# Side-chain changes in a minibinder against a GAF domain-containing protein

The target is a GAF domain-containing protein.

Target sequence: MKTEFYQTLNRQAQALLQGEDDLVAAMANFSALLNDSLEDLNWVGFYLLKDEQLVLGPFQGKVACTRIPLGQGVCGSAASEKKTLRVADVHQFSGHIACDAASNSEIVIPIIRENRLIAVLDIDSPKLARFDEIDQIGLEKLVSSFENALFG

Starting binder: GKRKYTRREFDDMADAVEYASERMLNGEEVDEDEVQEIIALAEDFVANHDGDDRRRAQYLLRKIRISLAIYQYQKRKRRARRRR

Here is the predicted structure of the unmutated complex.
Amino acid sequence: MKTEFYQTLNRQAQALLQGEDDLVAAMANFSALLNDSLEDLNWVGFYLLKDEQLVLGPFQGKVACTRIPLGQGVCGSAASEKKTLRVADVHQFSGHIACDAASNSEIVIPIIRENRLIAVLDIDSPKLARFDEIDQIGLEKLVSSFENALFG
Amino acid sequence: GKRKYTRREFDDMADAVEYASERMLNGEEVDEDEVQEIIALAEDFVANHDGDDRRRAQYLLRKIRISLAIYQYQKRKRRARRRR
């Protein structure tokens, strides 16, 4: 069921992004699709790498931090490491930046072009451990489809 | 009360949703009035089931609704591009 859900969502993302060449427009619609499709989220959106820091991009949710230094918080750490970070309880994460007190779990996936960090996709939930291994695999495939549509 | 649907009727509704959604996501032309009829049927299944069956019907309804929205969006884009 969950695996089939992500397979469908990936096809929907590919169809949505077909013919889109503007990064901001793609990020906005991708965020909207994910927010509409995934349950138990309180935030989904992008931070773009600009001048060695993450700057708020398109998103769905409440107001958020506008700048996140590399290496700080889940987003900054995922950006520095160029790796997905899946955090079951953000309050146990060393160096957590609490942009929204309602967030309890988080997954951050780097957006890469030719081995360079472009942005991170950040997804928050008010539930603990909202994102499991199947969620991570599905979301990483969705990011791969996003990268292919925009950079491929 | 709730209308009772057979398991076969549920499977037929599910198949209709899956087939229409697949065609739309592949960029194939569909009869949008027919798609709306399938959506109305899925809505009725949501209203008339509980538990796991209701959750399955809700998933199918969301799937076809989102797929139709994307289909209509892409159709409008293709028409606009051809006119320019």
């Amino acid at each position: 069921m969950k695996t089939e859900f992500y397979q469908t969502l990936n096809r929907q993302a590919q169809a949505l992004l077909q013919g889109e060449d503007d990064l901001v427009a793609a990020m906005a619609n991708f965020s909207a699709l994910l927010n509409d499709s995934l349950e138990d989220l309180n935030w989904v959106g992008f931070y773009l790498l600009k001048d060695e820091q993450l700057v708020l991009g398109p998103f769905q949710g409440k107001v958020a931090c506008t700048r996140i230094p590399l290496g700080q918080g889940v987003c900054g750490s995922a950006a520095s490491e160029k790796k997905t970070l899946r955090v079951a309880d953000v309050h146990q994460f060393s160096g957590h930046i609490a942009c929204d007190a309602a967030s309890n779990s988080e997954i951050v996936i780097p957006i890469i072009r030719e081995n360079r960090l472009i942005a991170v996709l950040d997804i928050d939930s008010p539930k603990l451990a909202r994102f499991d291994e199947i969620d991570q695999i599905g979301l990483e495939k969705l990011v791969s489809s996003f990268e292919n549509a925009l950079f491929g | 009360g709730k209308r009772k649907y057979t398991r076969r009727e549920f499977d037929d509704m599910a198949d209709a949703v899956e087939y229409a959604s697949e065609r739309m996501l592949n960029g194939e032309e569909v009869d949008e009035d027919e798609v709306q009829e399938i959506i109305a049927l899925a809505e009725d299944f949501v209203a008339n089931h509980d538990g796991d069956d209701r959750r399955r019907a809700q998933y199918l309804l969301r799937k076809i609704r989102i797929s139709l929205a994307i289909y209509q969006y892409q159709k409008r884009k293709r028409r606009a591009r051809r006119r320019r």

All structures and outcomes here are computed predictions for the binding interface, not measurements.

## The middle of the interface

The first mutant gives the binder phenylalanine in place of Leu25, lysine in place of Asn26, methionine in place of Tyr59 and glutamine in place of Ile66. Predicted affinity declines sharply from the starting design, which remains the incumbent. The original residues, on helices 1 and 3, meet target Phe5, Thr8, Arg11 and Gln12. The mutant has no reliable placement, and no single change can be blamed.

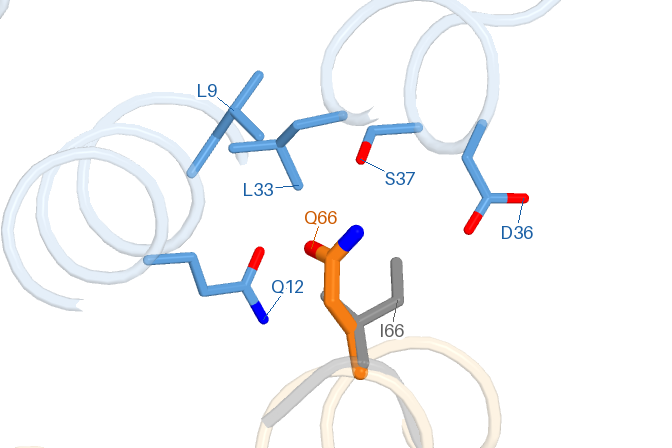
Glutamine in place of Ile66, overlaid on the earlier pose near target Gln12 and Leu33, with the old side chain gray, the new orange and target residues blue. Only one of the repeated predictions is pictured each time, with dashes for its possible hydrogen bonds; the discussion ignores those that don't recur across predictions.

With arginine in place of the binder's Lys63, calculations indicate no effect on complex formation, and lysine stays. Arginine still touches target Thr8, but loses the hydrogen bond to it and brings positive charge near target Arg11, apparently at little net cost.

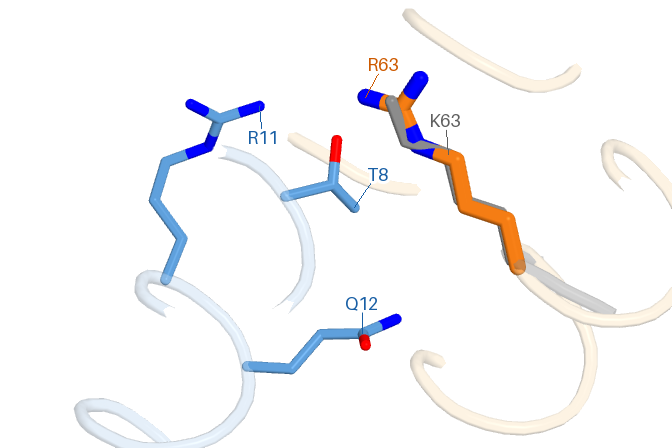
Arginine in place of Lys63, with target Thr8, Arg11 and Gln12.

Tyrosine in place of the binder's Arg62 looks like a large step backward in the model. Arginine bonds to the backbone of target Ser37 and pairs with Glu39, whereas the mutant finds no dependable pose. A long, positive hydrogen-bond donor probably suits this acidic stretch better than a ring.

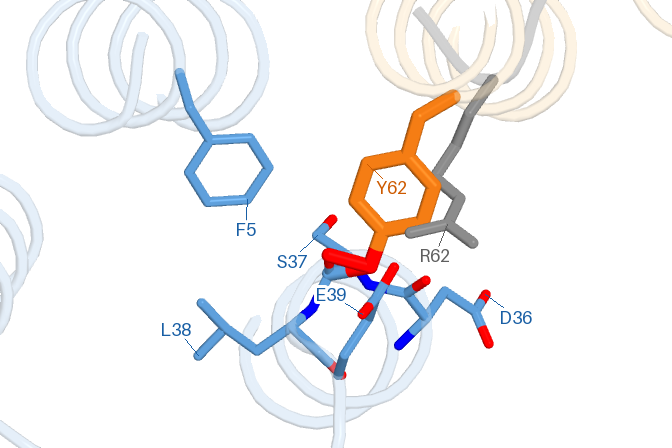
Tyrosine in place of Arg62, with target Asp36, Ser37 and Glu39.

Against the incumbent, asparagine in place of the binder's Ile66 loses heavily on predicted affinity. Isoleucine rests against target Gln12, and the mutant cannot be placed with confidence. As glutamine also appears in a rejected mutant, this position probably prefers a nonpolar side chain.

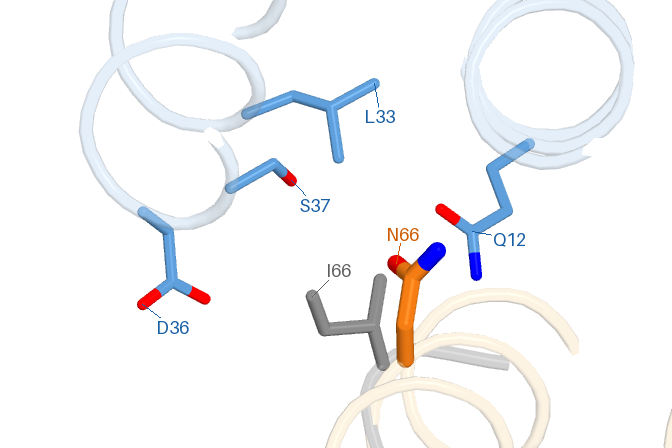
Asparagine in place of Ile66, overlaid on the earlier pose near target Gln12 and Leu33.

The next binder has aspartate in place of Glu22, tyrosine in place of Arg56, aspartate in place of Lys63 and phenylalanine in place of Ile66. Predicted affinity declines. Asp22 pairs with target Arg11 and Tyr56 meets target Met1, but Asp63 gives up target Thr8, and Phe66 leaves target Gln12 for Asp36 and Ser37. These central losses may outweigh the gains.

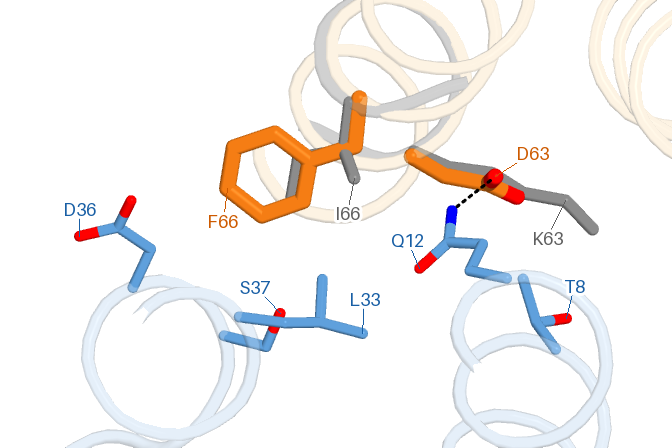
Phenylalanine in place of Ile66 and aspartate in place of Lys63, with target Thr8, Gln12, Asp36 and Ser37.

Calculations indicate that leucine in place of the binder's Ile70 strongly disfavors complex formation. Isoleucine covers target Gln12, Ala15 and Leu16, while leucine misses Ala15, and hydrogen bonds from the binder's Tyr59, Arg62 and Lys63 disappear. The side chains are equally large, so branching probably determines the fit.

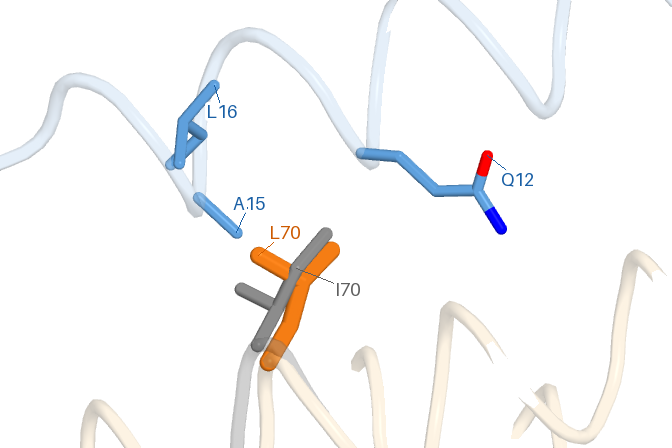
Leucine in place of Ile70, with target Gln12, Ala15 and Leu16.

## The ends of the target's first helix

Phenylalanine in place of the binder's Tyr59 looks like an improvement in the model, and becomes the incumbent. The ring loses its hydrogen bond to target Thr8 but extends its contact from Phe5 to Met1 and Glu4. Removing the hydroxyl may let it settle against this largely nonpolar patch. The binder's Leu25 also reaches target Ala15, and its Arg62 trades the Glu39 salt bridge for a bond to the Asp36 backbone.

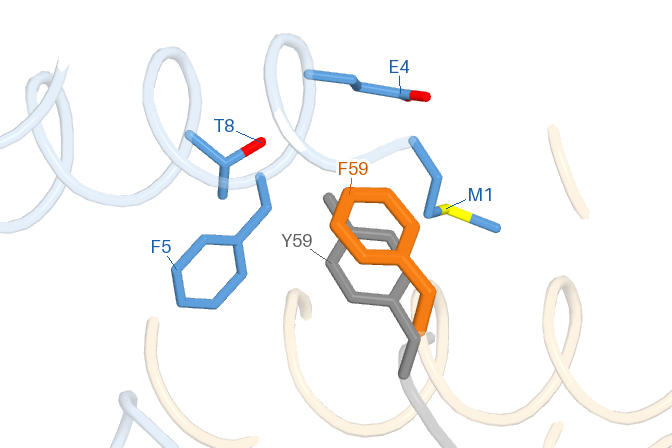
Phenylalanine in place of Tyr59, with target Met1, Glu4, Phe5 and Thr8.

The next binder carries glutamine in place of Arg8, aspartate in place of Asn26, glutamate in place of Ala47 and arginine in place of Lys77. It wins on predicted affinity, and all four changes carry forward. Asp26 turns a hydrogen bond with target Arg11 into a salt bridge. Where lysine only grazes the target's loop, Arg77 bonds to the backbone of Gln18 and Gly19. Binder positions 8 and 47 make no lasting contact, so the other two are likelier contributors, though neither is isolated.

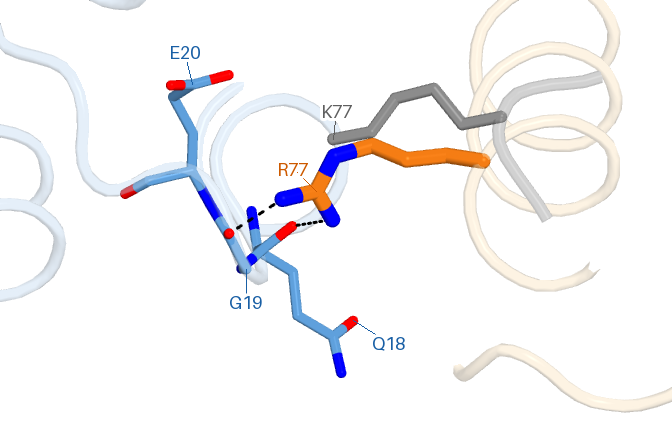
Arginine in place of Lys77, with target Gln18, Gly19 and Glu20.

## Around target Arg11 and Ala15

With aspartate in place of the binder's Glu22, predicted affinity matches the incumbent's, and glutamate stays. A glancing contact with target Arg11 becomes a salt bridge, but the binder's Lys63 loses its bond to target Thr8. The effects may cancel, particularly as the binder's Asp26 already pairs with Arg11.

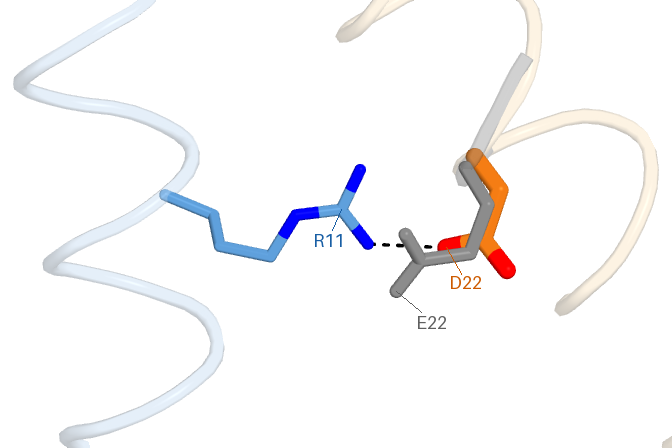
Aspartate in place of Glu22, with target Arg11.

Another binder combines aspartate in place of Glu22, serine in place of Leu25, glutamine in place of Asp26 and histidine in place of Lys63. Calculations indicate that this set strongly disfavors complex formation. Ser25 keeps target Arg11 but loses Gln12 and Ala15, neither Asp22 nor Gln26 forms a salt bridge to Arg11, and His63 makes no hydrogen bond to target Thr8. Lost nonpolar cover and charge pairing plausibly both contribute.

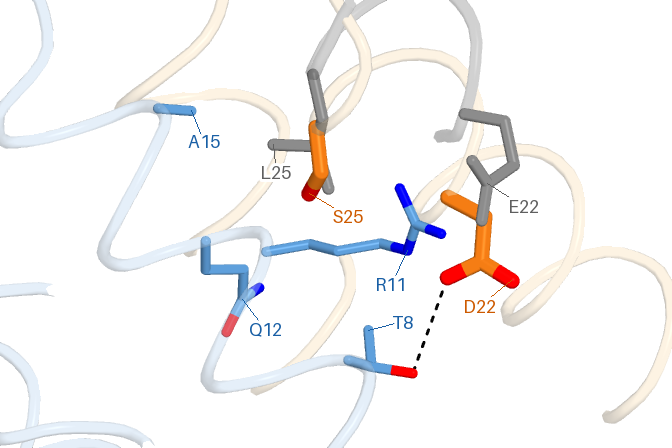
Serine in place of Leu25 and aspartate in place of Glu22, with target Thr8, Arg11, Gln12 and Ala15.

Leucine in place of Ile70, now in the updated binder, looks like a step backward in the model. Leucine again misses target Ala15, and the binder's Leu25 loses that contact too, which supports a preference for isoleucine's shape.

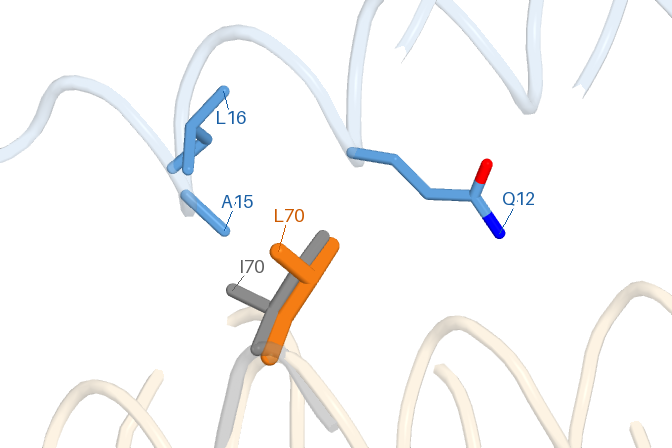
Leucine in place of Ile70, with target Gln12, Ala15 and Leu16.

## The loop at target Gln18

Against the incumbent, asparagine in place of the binder's Gln74 loses on predicted affinity. Glutamine bonds to the backbone of target Ala15, Leu16 and Gln18, while the shorter amide reaches only Ala15.

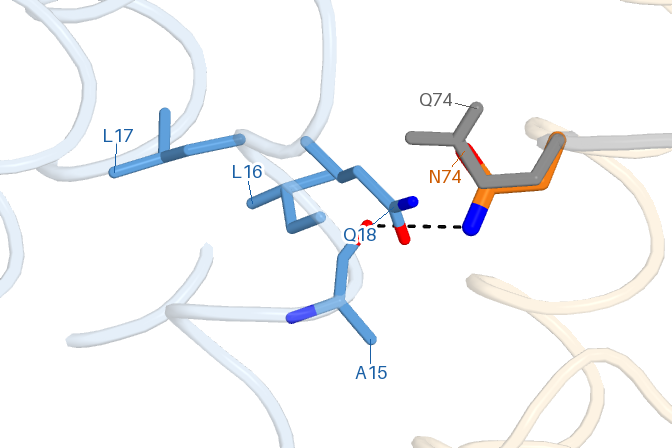
Asparagine in place of Gln74, with target Ala15, Leu16 and Gln18.

The next binder has glutamine in place of Glu18, glutamine in place of Ser67, tyrosine in place of Arg77 and methionine in place of Arg78. Predicted affinity declines sharply. Gln67 preserves the bond to target Gln12, but the other new residues make no steady contact. Losing Arg77's hold on the target loop may matter, as may the lost contacts of the binder's Arg56 and Phe59 with target Glu4.

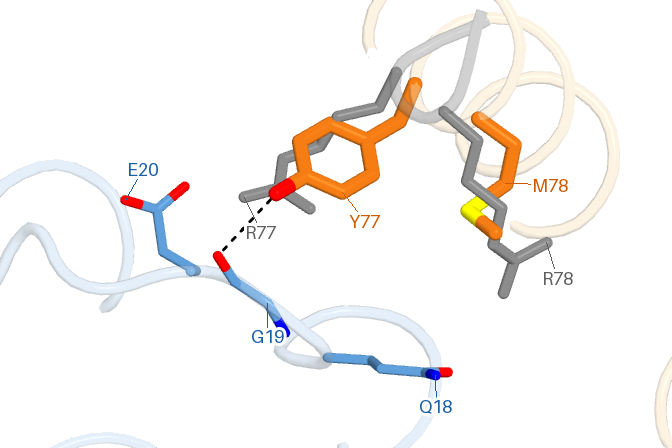
Tyrosine in place of Arg77 and methionine in place of Arg78, with target Gln18, Gly19 and Glu20.

Calculations indicate that leucine in place of the binder's Gln74 is neutral toward complex formation, and glutamine stays. Leucine only brushes target Ala15 and Leu16, so glutamine's backbone bonds appear dispensable. The contacts do not explain why leucine is tolerated when asparagine is not.

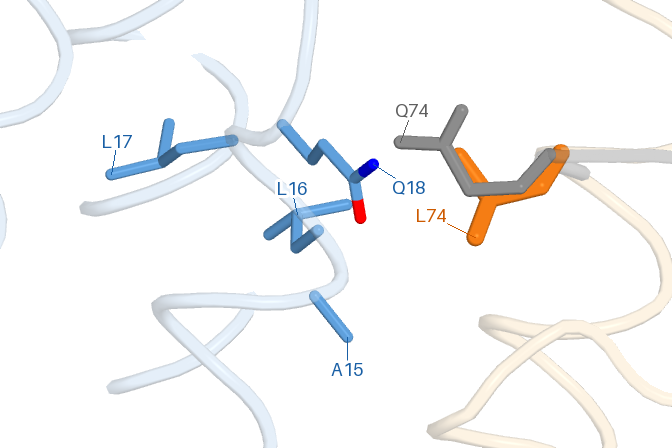
Leucine in place of Gln74, with target Ala15, Leu16 and Gln18.

## From target Met1 to Gln12

A binder with glutamine in place of Leu25, Arg55 and Arg56, and leucine in place of Ser67, looks like a large step backward in the model. No reliable pose emerges. The changes remove a nonpolar contact along target Arg11, Gln12 and Ala15, a salt bridge to Glu4 and a hydrogen bond to Gln12, any of which could matter.

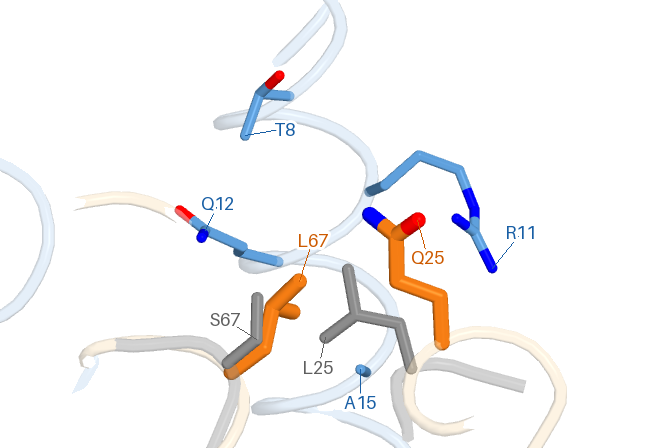
Glutamine in place of Leu25 and leucine in place of Ser67, overlaid on the earlier pose near target Arg11, Gln12 and Ala15.

Another binder has tyrosine in place of Arg56, arginine in place of Phe59, serine in place of Gln74 and isoleucine in place of Arg77. It loses heavily to the incumbent on predicted affinity. Tyr56 and Ile77 make no steady contact, Arg59 abandons the patch at target Phe5, and Ser74 merely skims target Ala15. Loosening both ends of the interface probably explains the drop.

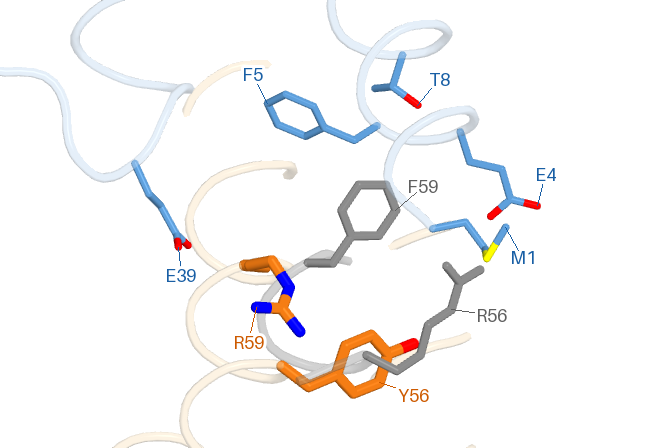
Arginine in place of Phe59 and tyrosine in place of Arg56, with target Met1, Glu4, Phe5 and Glu39.

With leucine in place of the binder's Glu18, glutamate in place of Leu25, and isoleucine in place of both Arg56 and Phe59, predicted affinity declines sharply. The placement is uncertain. Leu18 removes a negative charge that sits near target Glu4, but the set also removes that residue's salt-bridge partner, the ring on target Phe5 and the leucine beside target Ala15. Their separate effects are unresolved.

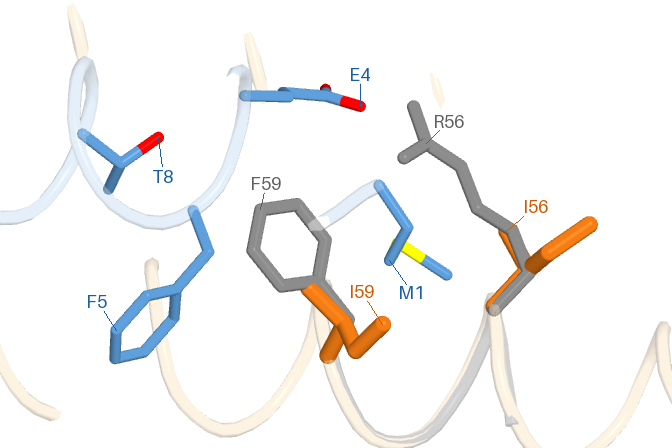
Isoleucine in place of Phe59 and Arg56, overlaid on the earlier pose near target Met1, Glu4 and Phe5.

## What the target wants from a binder

The best design carries Gln8, Asp26, Glu47, Phe59 and Arg77. Its modelled interface is confident, and it is predicted to bind far better than the starting design.

Final binder: GKRKYTRQEFDDMADAVEYASERMLDGEEVDEDEVQEIIALAEDFVENHDGDDRRRAQFLLRKIRISLAIYQYQKRRRRARRRR

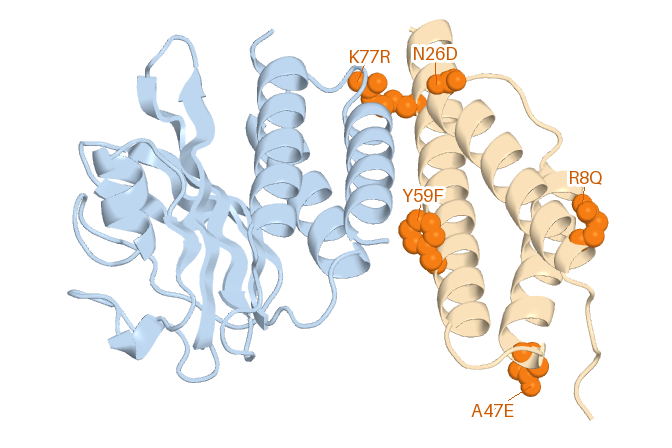
The final complex, with the target pale blue, the binder pale orange and the side chains that differ from the start as orange spheres.

The predictions favor closely fitted nonpolar side chains along the target's first helix: binder Phe59 at Met1 and Phe5, Ile66 at Gln12, and Ile70 across Gln12, Ala15 and Leu16. Binder Leu25 and Tyr73 extend this surface, although neither is changed alone.

Around it, the predictions favor arginine at binder position 62 for the backbone of target Asp36 and Ser37, and lysine or arginine at 63 beside target Thr8. With support only from combined changes, they also favor binder Asp26 opposite Arg11, Arg56 opposite Glu4 and Arg77 at the Gln18–Gly19 loop. Binder position 74 accepts glutamine or leucine.

The clearest changes to avoid in the binder are tyrosine at 62, asparagine at 66 or 74, and leucine at 70. Mutants that include a polar residue at 25 are also consistently predicted to bind far worse.